The target is a tetratricopeptide repeat protein, or one domain of it, from an unclassified Prochlorococcus. Its largely helical binding site combines a methionine-rich hydrophobic patch, a stretch rich in asparagine, and a surface of tyrosines and charged residues.

Target sequence: AKVLLGDNKGAIADYSKAIAIDPQYFIAYTNRGYPKEQLGDYQGAIADYNKAIAINPQYDTAYTNRGNAKSDLKDYQGAIADFNKAIAINPQYANAYVGRGNVKGKSGDYQGAIADFSKAIEINPQYARAYNNRGAAKGMSGDMQGACADIRRALSLGAKIPPEIQRMCF

The starting design is a three-helix minibinder of 73 residues: SDEIFEGARGRAIRRYFERAFDNIDDDEEYRALLDAALRRYMVGLAEETDDPETRRLAERVVRYLEERARARQ

A model of the two together, with the target as the first chain:
Amino acid sequence: AKVLLGDNKGAIADYSKAIAIDPQYFIAYTNRGYPKEQLGDYQGAIADYNKAIAINPQYDTAYTNRGNAKSDLKDYQGAIADFNKAIAINPQYANAYVGRGNVKGKSGDYQGAIADFSKAIEINPQYARAYNNRGAAKGMSGDMQGACADIRRALSLGAKIPPEIQRMCF
Amino acid sequence: SDEIFEGARGRAIRRYFERAFDNIDDDEEYRALLDAALRRYMVGLAEETDDPETRRLAERVVRYLEERARARQ
């Protein structure tokens, strides 16, 4: 099916009109940030998330989205701080732990990543992506038995695992 | 051997593990929830407003979000 994502400029224009109608509706800023990210305008997306946070400082979604955008800019310290804030607001938000774990993995903190992915799995034991990513962190840290156990679990939950990884673990 | 990252196969395995941490735009369920919240708000605004221009603009945003929801399928 044709993906509407190819009309990101139109989406930005329409969300901008929603914002003009109600400048205090913080969710519209978060929605505008997404098409900006799709166009590679990470700084513009962050500015929108900043505005959402200024209006509602307890909006965990905006912190998570800003953390992701900062990670794409390789601002890993800023991303970690945003994920920490999202988690403080909602400690049961599995996606925030996966986001923080991903940043820790990118920066080589594999044990920190494993802990965060483990928390996401505790919250949502069917979270295939969290198992796959914990497996990757374990593999990068030298624990290949643990990596393969997690990869096998991710596969059983529907993750797509390349044949060379499957051969390694099966 | 624990040295599975050696050679061409090993480099492919390492690349797969490193790419697992990529922060890609694949959290579509979460984004769908954001879109649904905005859609609900704009529907309410369109129904409650006395200003025809506000109604028209809100309805345009609703149509965009509905089209985006269909595109996800």

All structures and binding outcomes here are computed predictions, not measurements. Each design is built on and compared with the reference, the best design so far. Target residues are labelled as such; all others are the binder's.

## Design 1

If we introduce F17L/I24D/R68L, we see looser predicted binding. F17 in helix 1 sits against target A136, G139, M140, M144 and I151, while I24 and R68 only graze the target. Leucine may underfill that patch, but the variant cannot be placed reliably and no replacement is isolated.

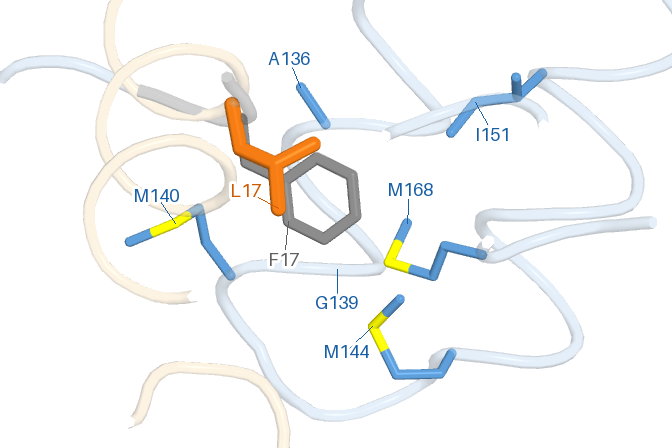
F17L by target A136, M140, M144 and I151, with the old side chain gray, the new one orange and target residues blue. Each close-up shows one of several predicted models, with close polar atoms joined by dashes; a bond that most other predictions lack is treated as absent in the text.

## Design 2

Under L34Q/Y41K, predicted affinity holds steady. In helix 2, Q34 trades leucine's packing against target T30 for hydrogen bonds to target T30 and Y59. K41 turns a hydrogen bond with target D22 into a salt bridge. The exchanges appear to balance, and neither is kept.

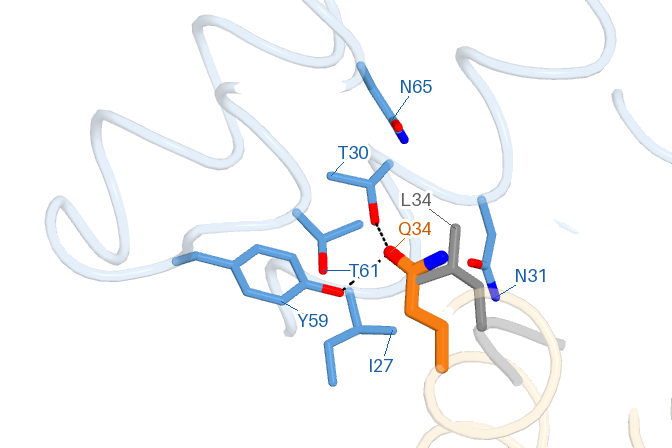
L34Q among target I27, T30, Y59 and T61.

## Design 3

In the A20H variant, the modelled interaction is weakened. A20 brings helix 1 close enough for a backbone hydrogen bond with target N133. An imidazole ring probably crowds this approach, though there is no dependable structure to check.

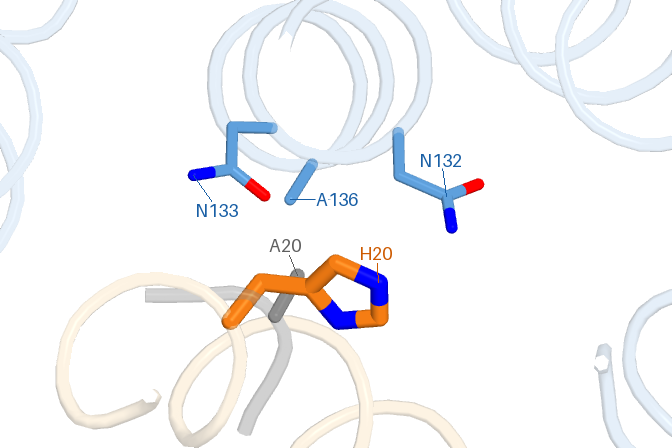
A20H beside target N132, N133 and A136.

## Design 4

The predicted effect of L38V/Y41K/R60E on binding is favorable. In helix 3, R60 holds a positive charge near target K17, whereas E60 forms a salt bridge with it. K41 again pairs with target D22, and the smaller V38 keeps target Y15 and Y25 but gives up target A28 and N31. Turning repulsion into attraction is a plausible cause, though not isolated. This design becomes the reference.

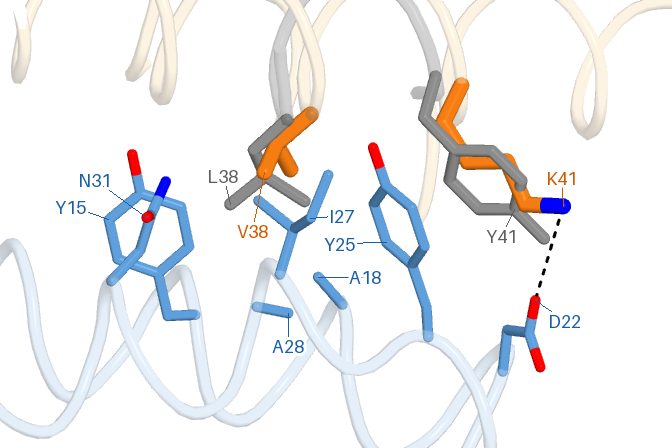
L38V and Y41K near target Y15, D22 and Y25.

## Design 5

Status of I4Y: predicted affinity is retained from the reference. Either side chain at this loop position lies against target M144 and M168, and F5 now also meets target M144. The ring seems to fit without adding much, so I4 stays.

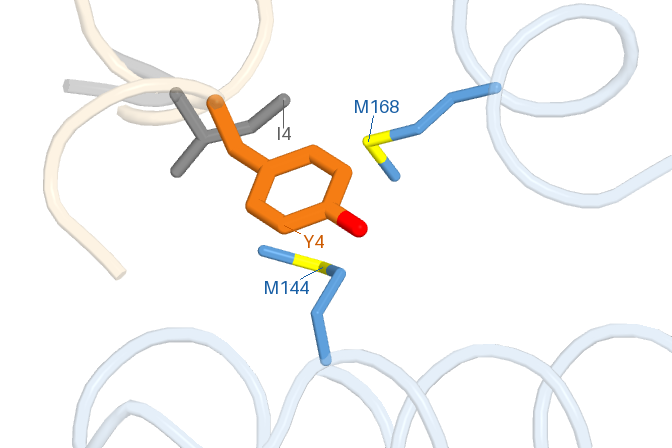
I4Y against target M144 and M168.

## Design 6

Consider F17W/D35I. It is predicted to hurt binding. W17 keeps phenylalanine's partners and also reaches target I165 and M168, but I35 in helix 2 cannot make aspartate's hydrogen bond to target Y15. Y16 and Y64 lose hydrogen bonds too. The lost polar contacts may outweigh the wider packing, and either replacement could be responsible.

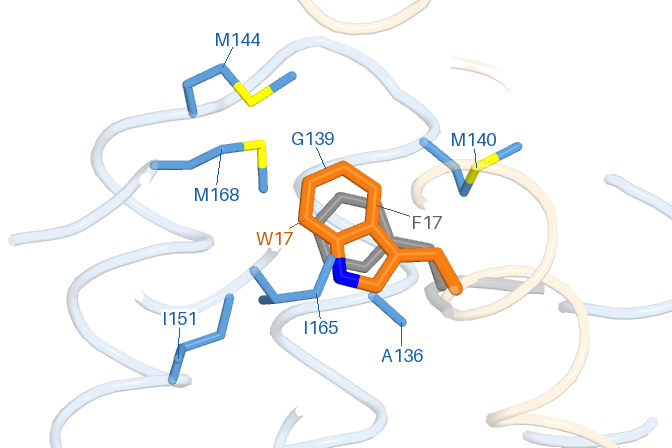
F17W among target A136, M140, M144, I151, I165 and M168.

## Design 7

If we introduce V61Y, we can expect much looser binding. V61 in helix 3 rests against target K17. The variant has no trustworthy bound structure, so we can only infer that a phenol ring is too large for the gap.

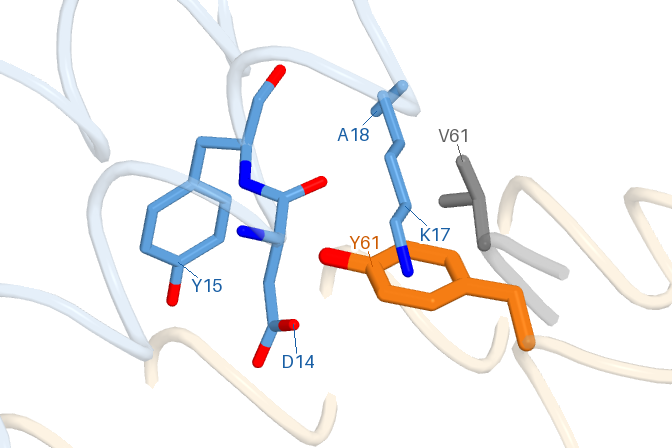
V61Y facing target D14, Y15, K17 and A18.

## Design 8

Under D22Y/A71W, computed affinity stays about level. In the binder's loop, Y22 settles against target K106, which aspartate hardly reaches. In helix 3, W71 loses alanine's contacts with target A1 and L5 and finds no lasting substitute. Gain and loss may cancel, and the reference stands.

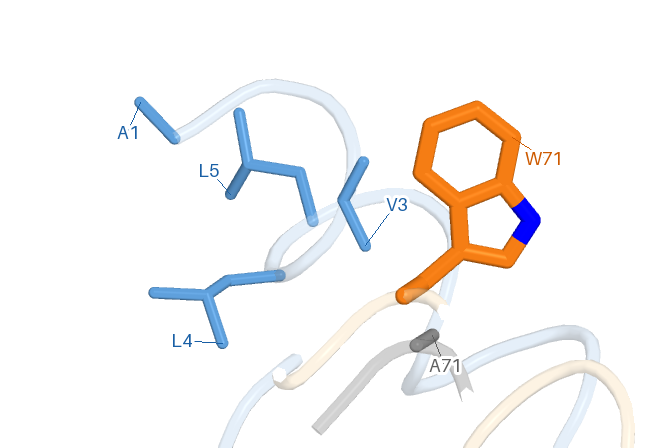
A71W near target A1, V3, L4 and L5.

## Design 9

In the A20H/L65Y variant, the predicted interaction is greatly weakened. The reference has A20 at target N133 and, in helix 3, L65 against target Y15. Histidine is already unfavorable alone in design 3, and tyrosine may add crowding, but the variant's placement is too uncertain to tell.

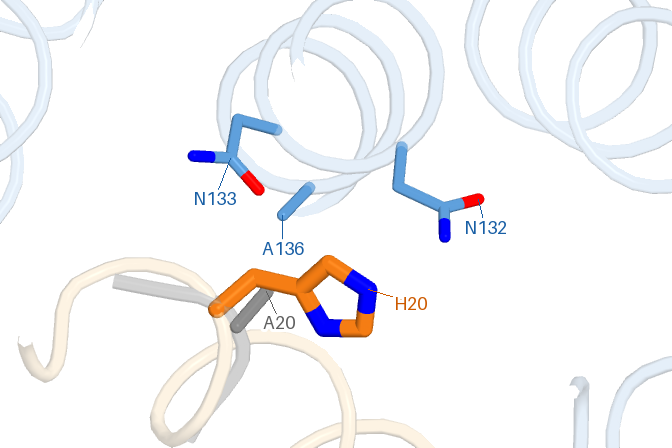
A20H with target N132, N133 and A136.

## Design 10

The effect of E60I on modelled binding is detrimental. Isoleucine gives up the salt bridge with target K17 and only brushes that residue. V61 also loses its packing there, and D25 its salt bridge with target R129. This suggests that the negative charge contributes something beyond the removal of arginine's repulsion.

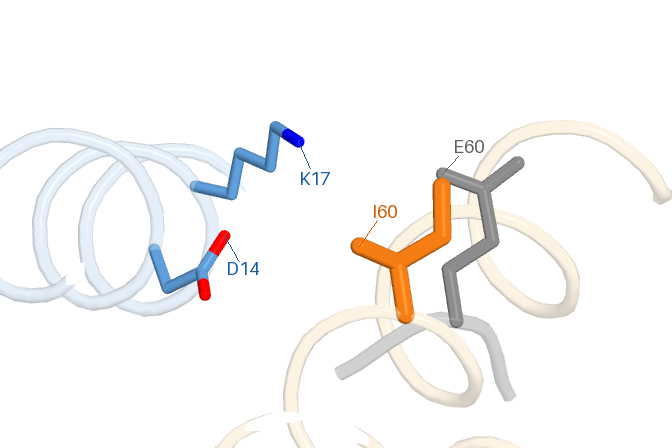
E60I near target D14 and K17, with the old binder laid onto the new pose.

## Design 11

Status of F17Y/T54Y: predicted affinity is diminished versus the reference. Y17 stays in the hydrophobic patch but loses target M144, while Y54 in helix 3 gains packing on target I21 and a hydrogen bond to its backbone. A hydroxyl in the nonpolar patch may cost more than Y54 returns, although their effects are not separated.

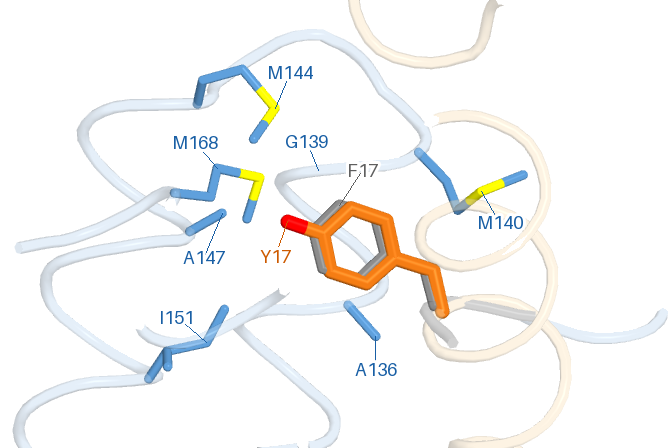
F17Y among target A136, G139, M140, M144 and I151.

## Design 12

Let's look at L45V. It is expected to help binding. L45 in helix 2 only skims target I21 and D22, whereas V45 packs against target I21, as M42 now does too. The shorter, branched side chain may let the helix seat more closely. This design becomes the reference.

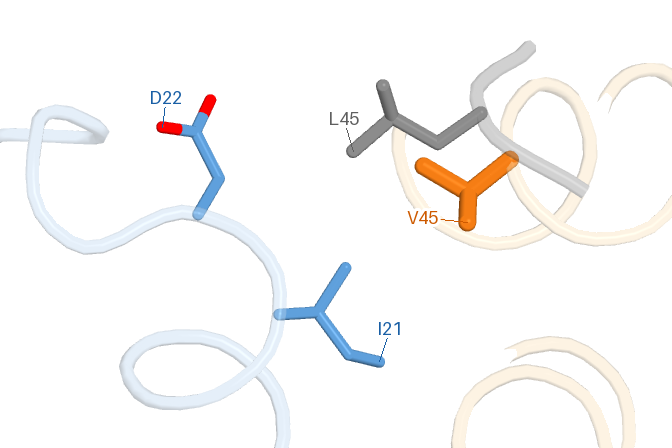
L45V beside target I21 and D22.

## Design 13

If we introduce E18Q/A58I, we see steady predicted binding. Q18 in helix 1 lies on target M140 just as glutamate does, suggesting that charge matters little there. I58 in helix 3 makes fuller contact with target I21, without an evident net benefit. Neither is carried forward.

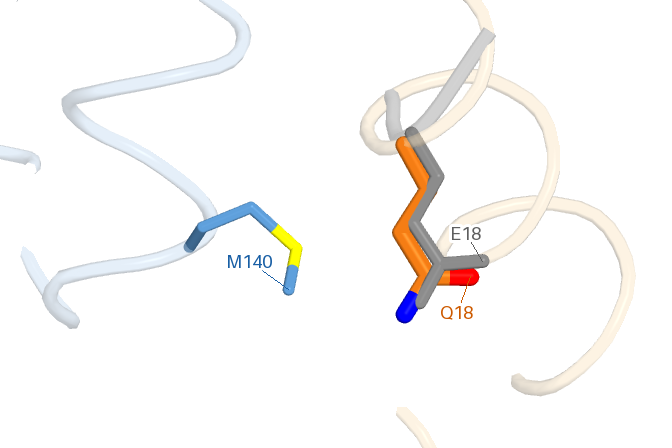
E18Q against target M140.

## Design 14

Under F5S/R14F/V61R, predicted affinity goes down sharply. In the reference, F5 and, marginally, R14 touch target M140, while V61 meets target K17. Serine may forfeit packing, and arginine would put bulk and positive charge beside a lysine. With no reliable complex, the cause remains unresolved.

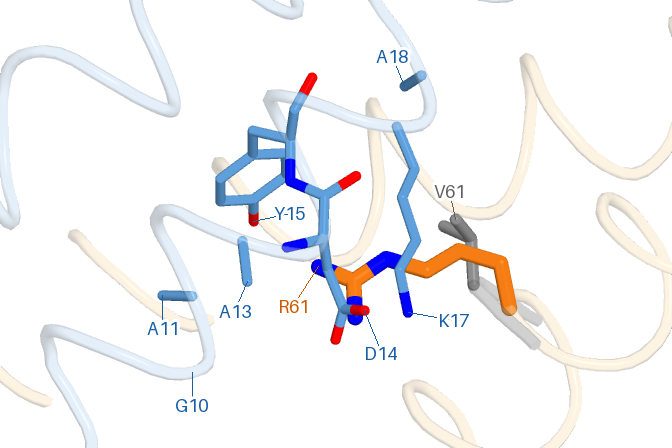
V61R near target D14, Y15, K17 and A18, with the variant laid onto the earlier design's pose.

## Design 15

In the V61A variant, the computed interaction is weakened. Alanine loses valine's packing against target K17 and makes only glancing contact with target D14. Together with designs 7 and 14, this suggests a space that alanine underfills and large side chains overfill.

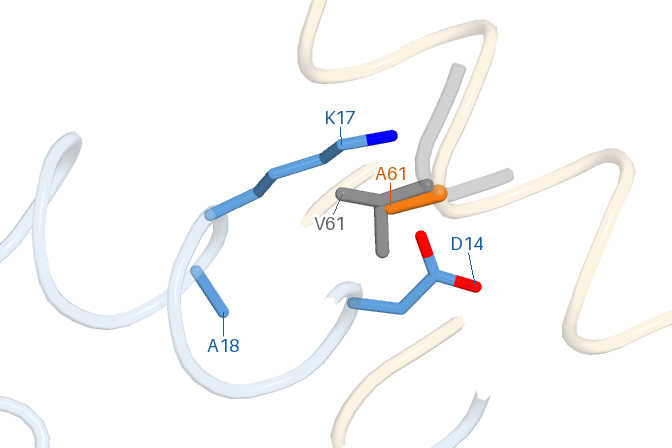
V61A facing target D14, K17 and A18.

## Design 16

The predicted effect of I24Q/Y64S on binding is strongly favorable. In the loop, I24 scarcely reaches target R129, whereas Q24 lies against it and hydrogen bonds to it. In helix 3, S64 hydrogen bonds to target D14, replacing tyrosine's packing and its bonds to the backbone of target D7 and A11. N23 and R31 gain hydrogen bonds to target D72 and N8, respectively, though those to target N102 and Y127 are lost. Better matched polar partners may explain the gain, which cannot be assigned to either replacement alone. Both are kept.

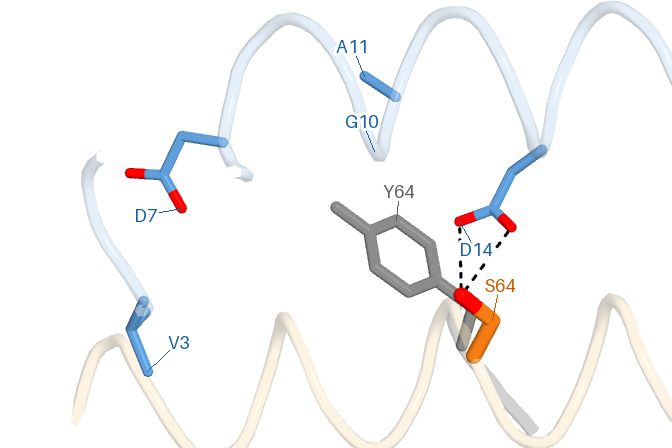
Y64S near target D7, G10, A11 and D14.

## What the target favors

Design 16 is the best overall. It carries I24Q/L38V/Y41K/L45V/R60E/Y64S and is predicted to bind far better than the start, with a confidently modelled interface.

Final sequence: SDEIFEGARGRAIRRYFERAFDNQDDDEEYRALLDAAVRRKMVGVAEETDDPETRRLAEEVVRSLEERARARQ

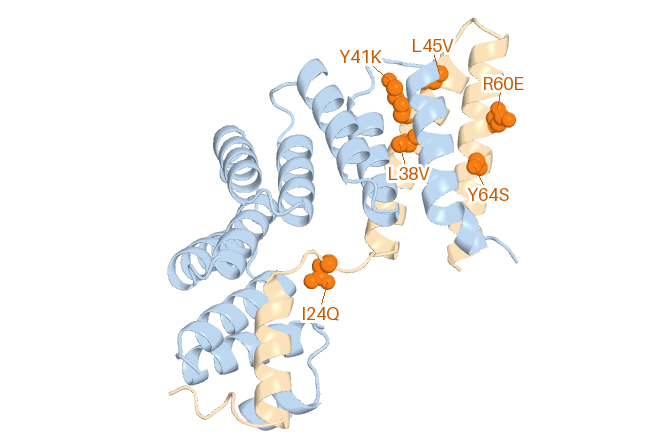
The final complex, with the target pale blue, the binder pale orange and side chains that differ from the start as orange spheres.

On helix 1, the predictions favor hydrophobic packing and a close approach: phenylalanine at 17 by target M140 and M144, and a small residue at 20. I13, Y16 and F21 also carry this part of the interface, though none is varied. On helices 2 and 3, they favor compact valines at 45 and 61, near target I21 and K17, and glutamate at 60, although the contacts of V45 and E60 are not prominent in the final model.

The favored combinations also give charged target residues polar partners: Q24 for target R129, K41 for target D22 and S64 for target D14. None of these is tested alone.

The predictions argue against bulk at 20, a much larger or smaller side chain at 61, and losing the negative charge at 60. Less certainly, since other replacements accompany them, they disfavor leucine, tryptophan or tyrosine at 17 and the loss of D35's hydrogen bond to target Y15.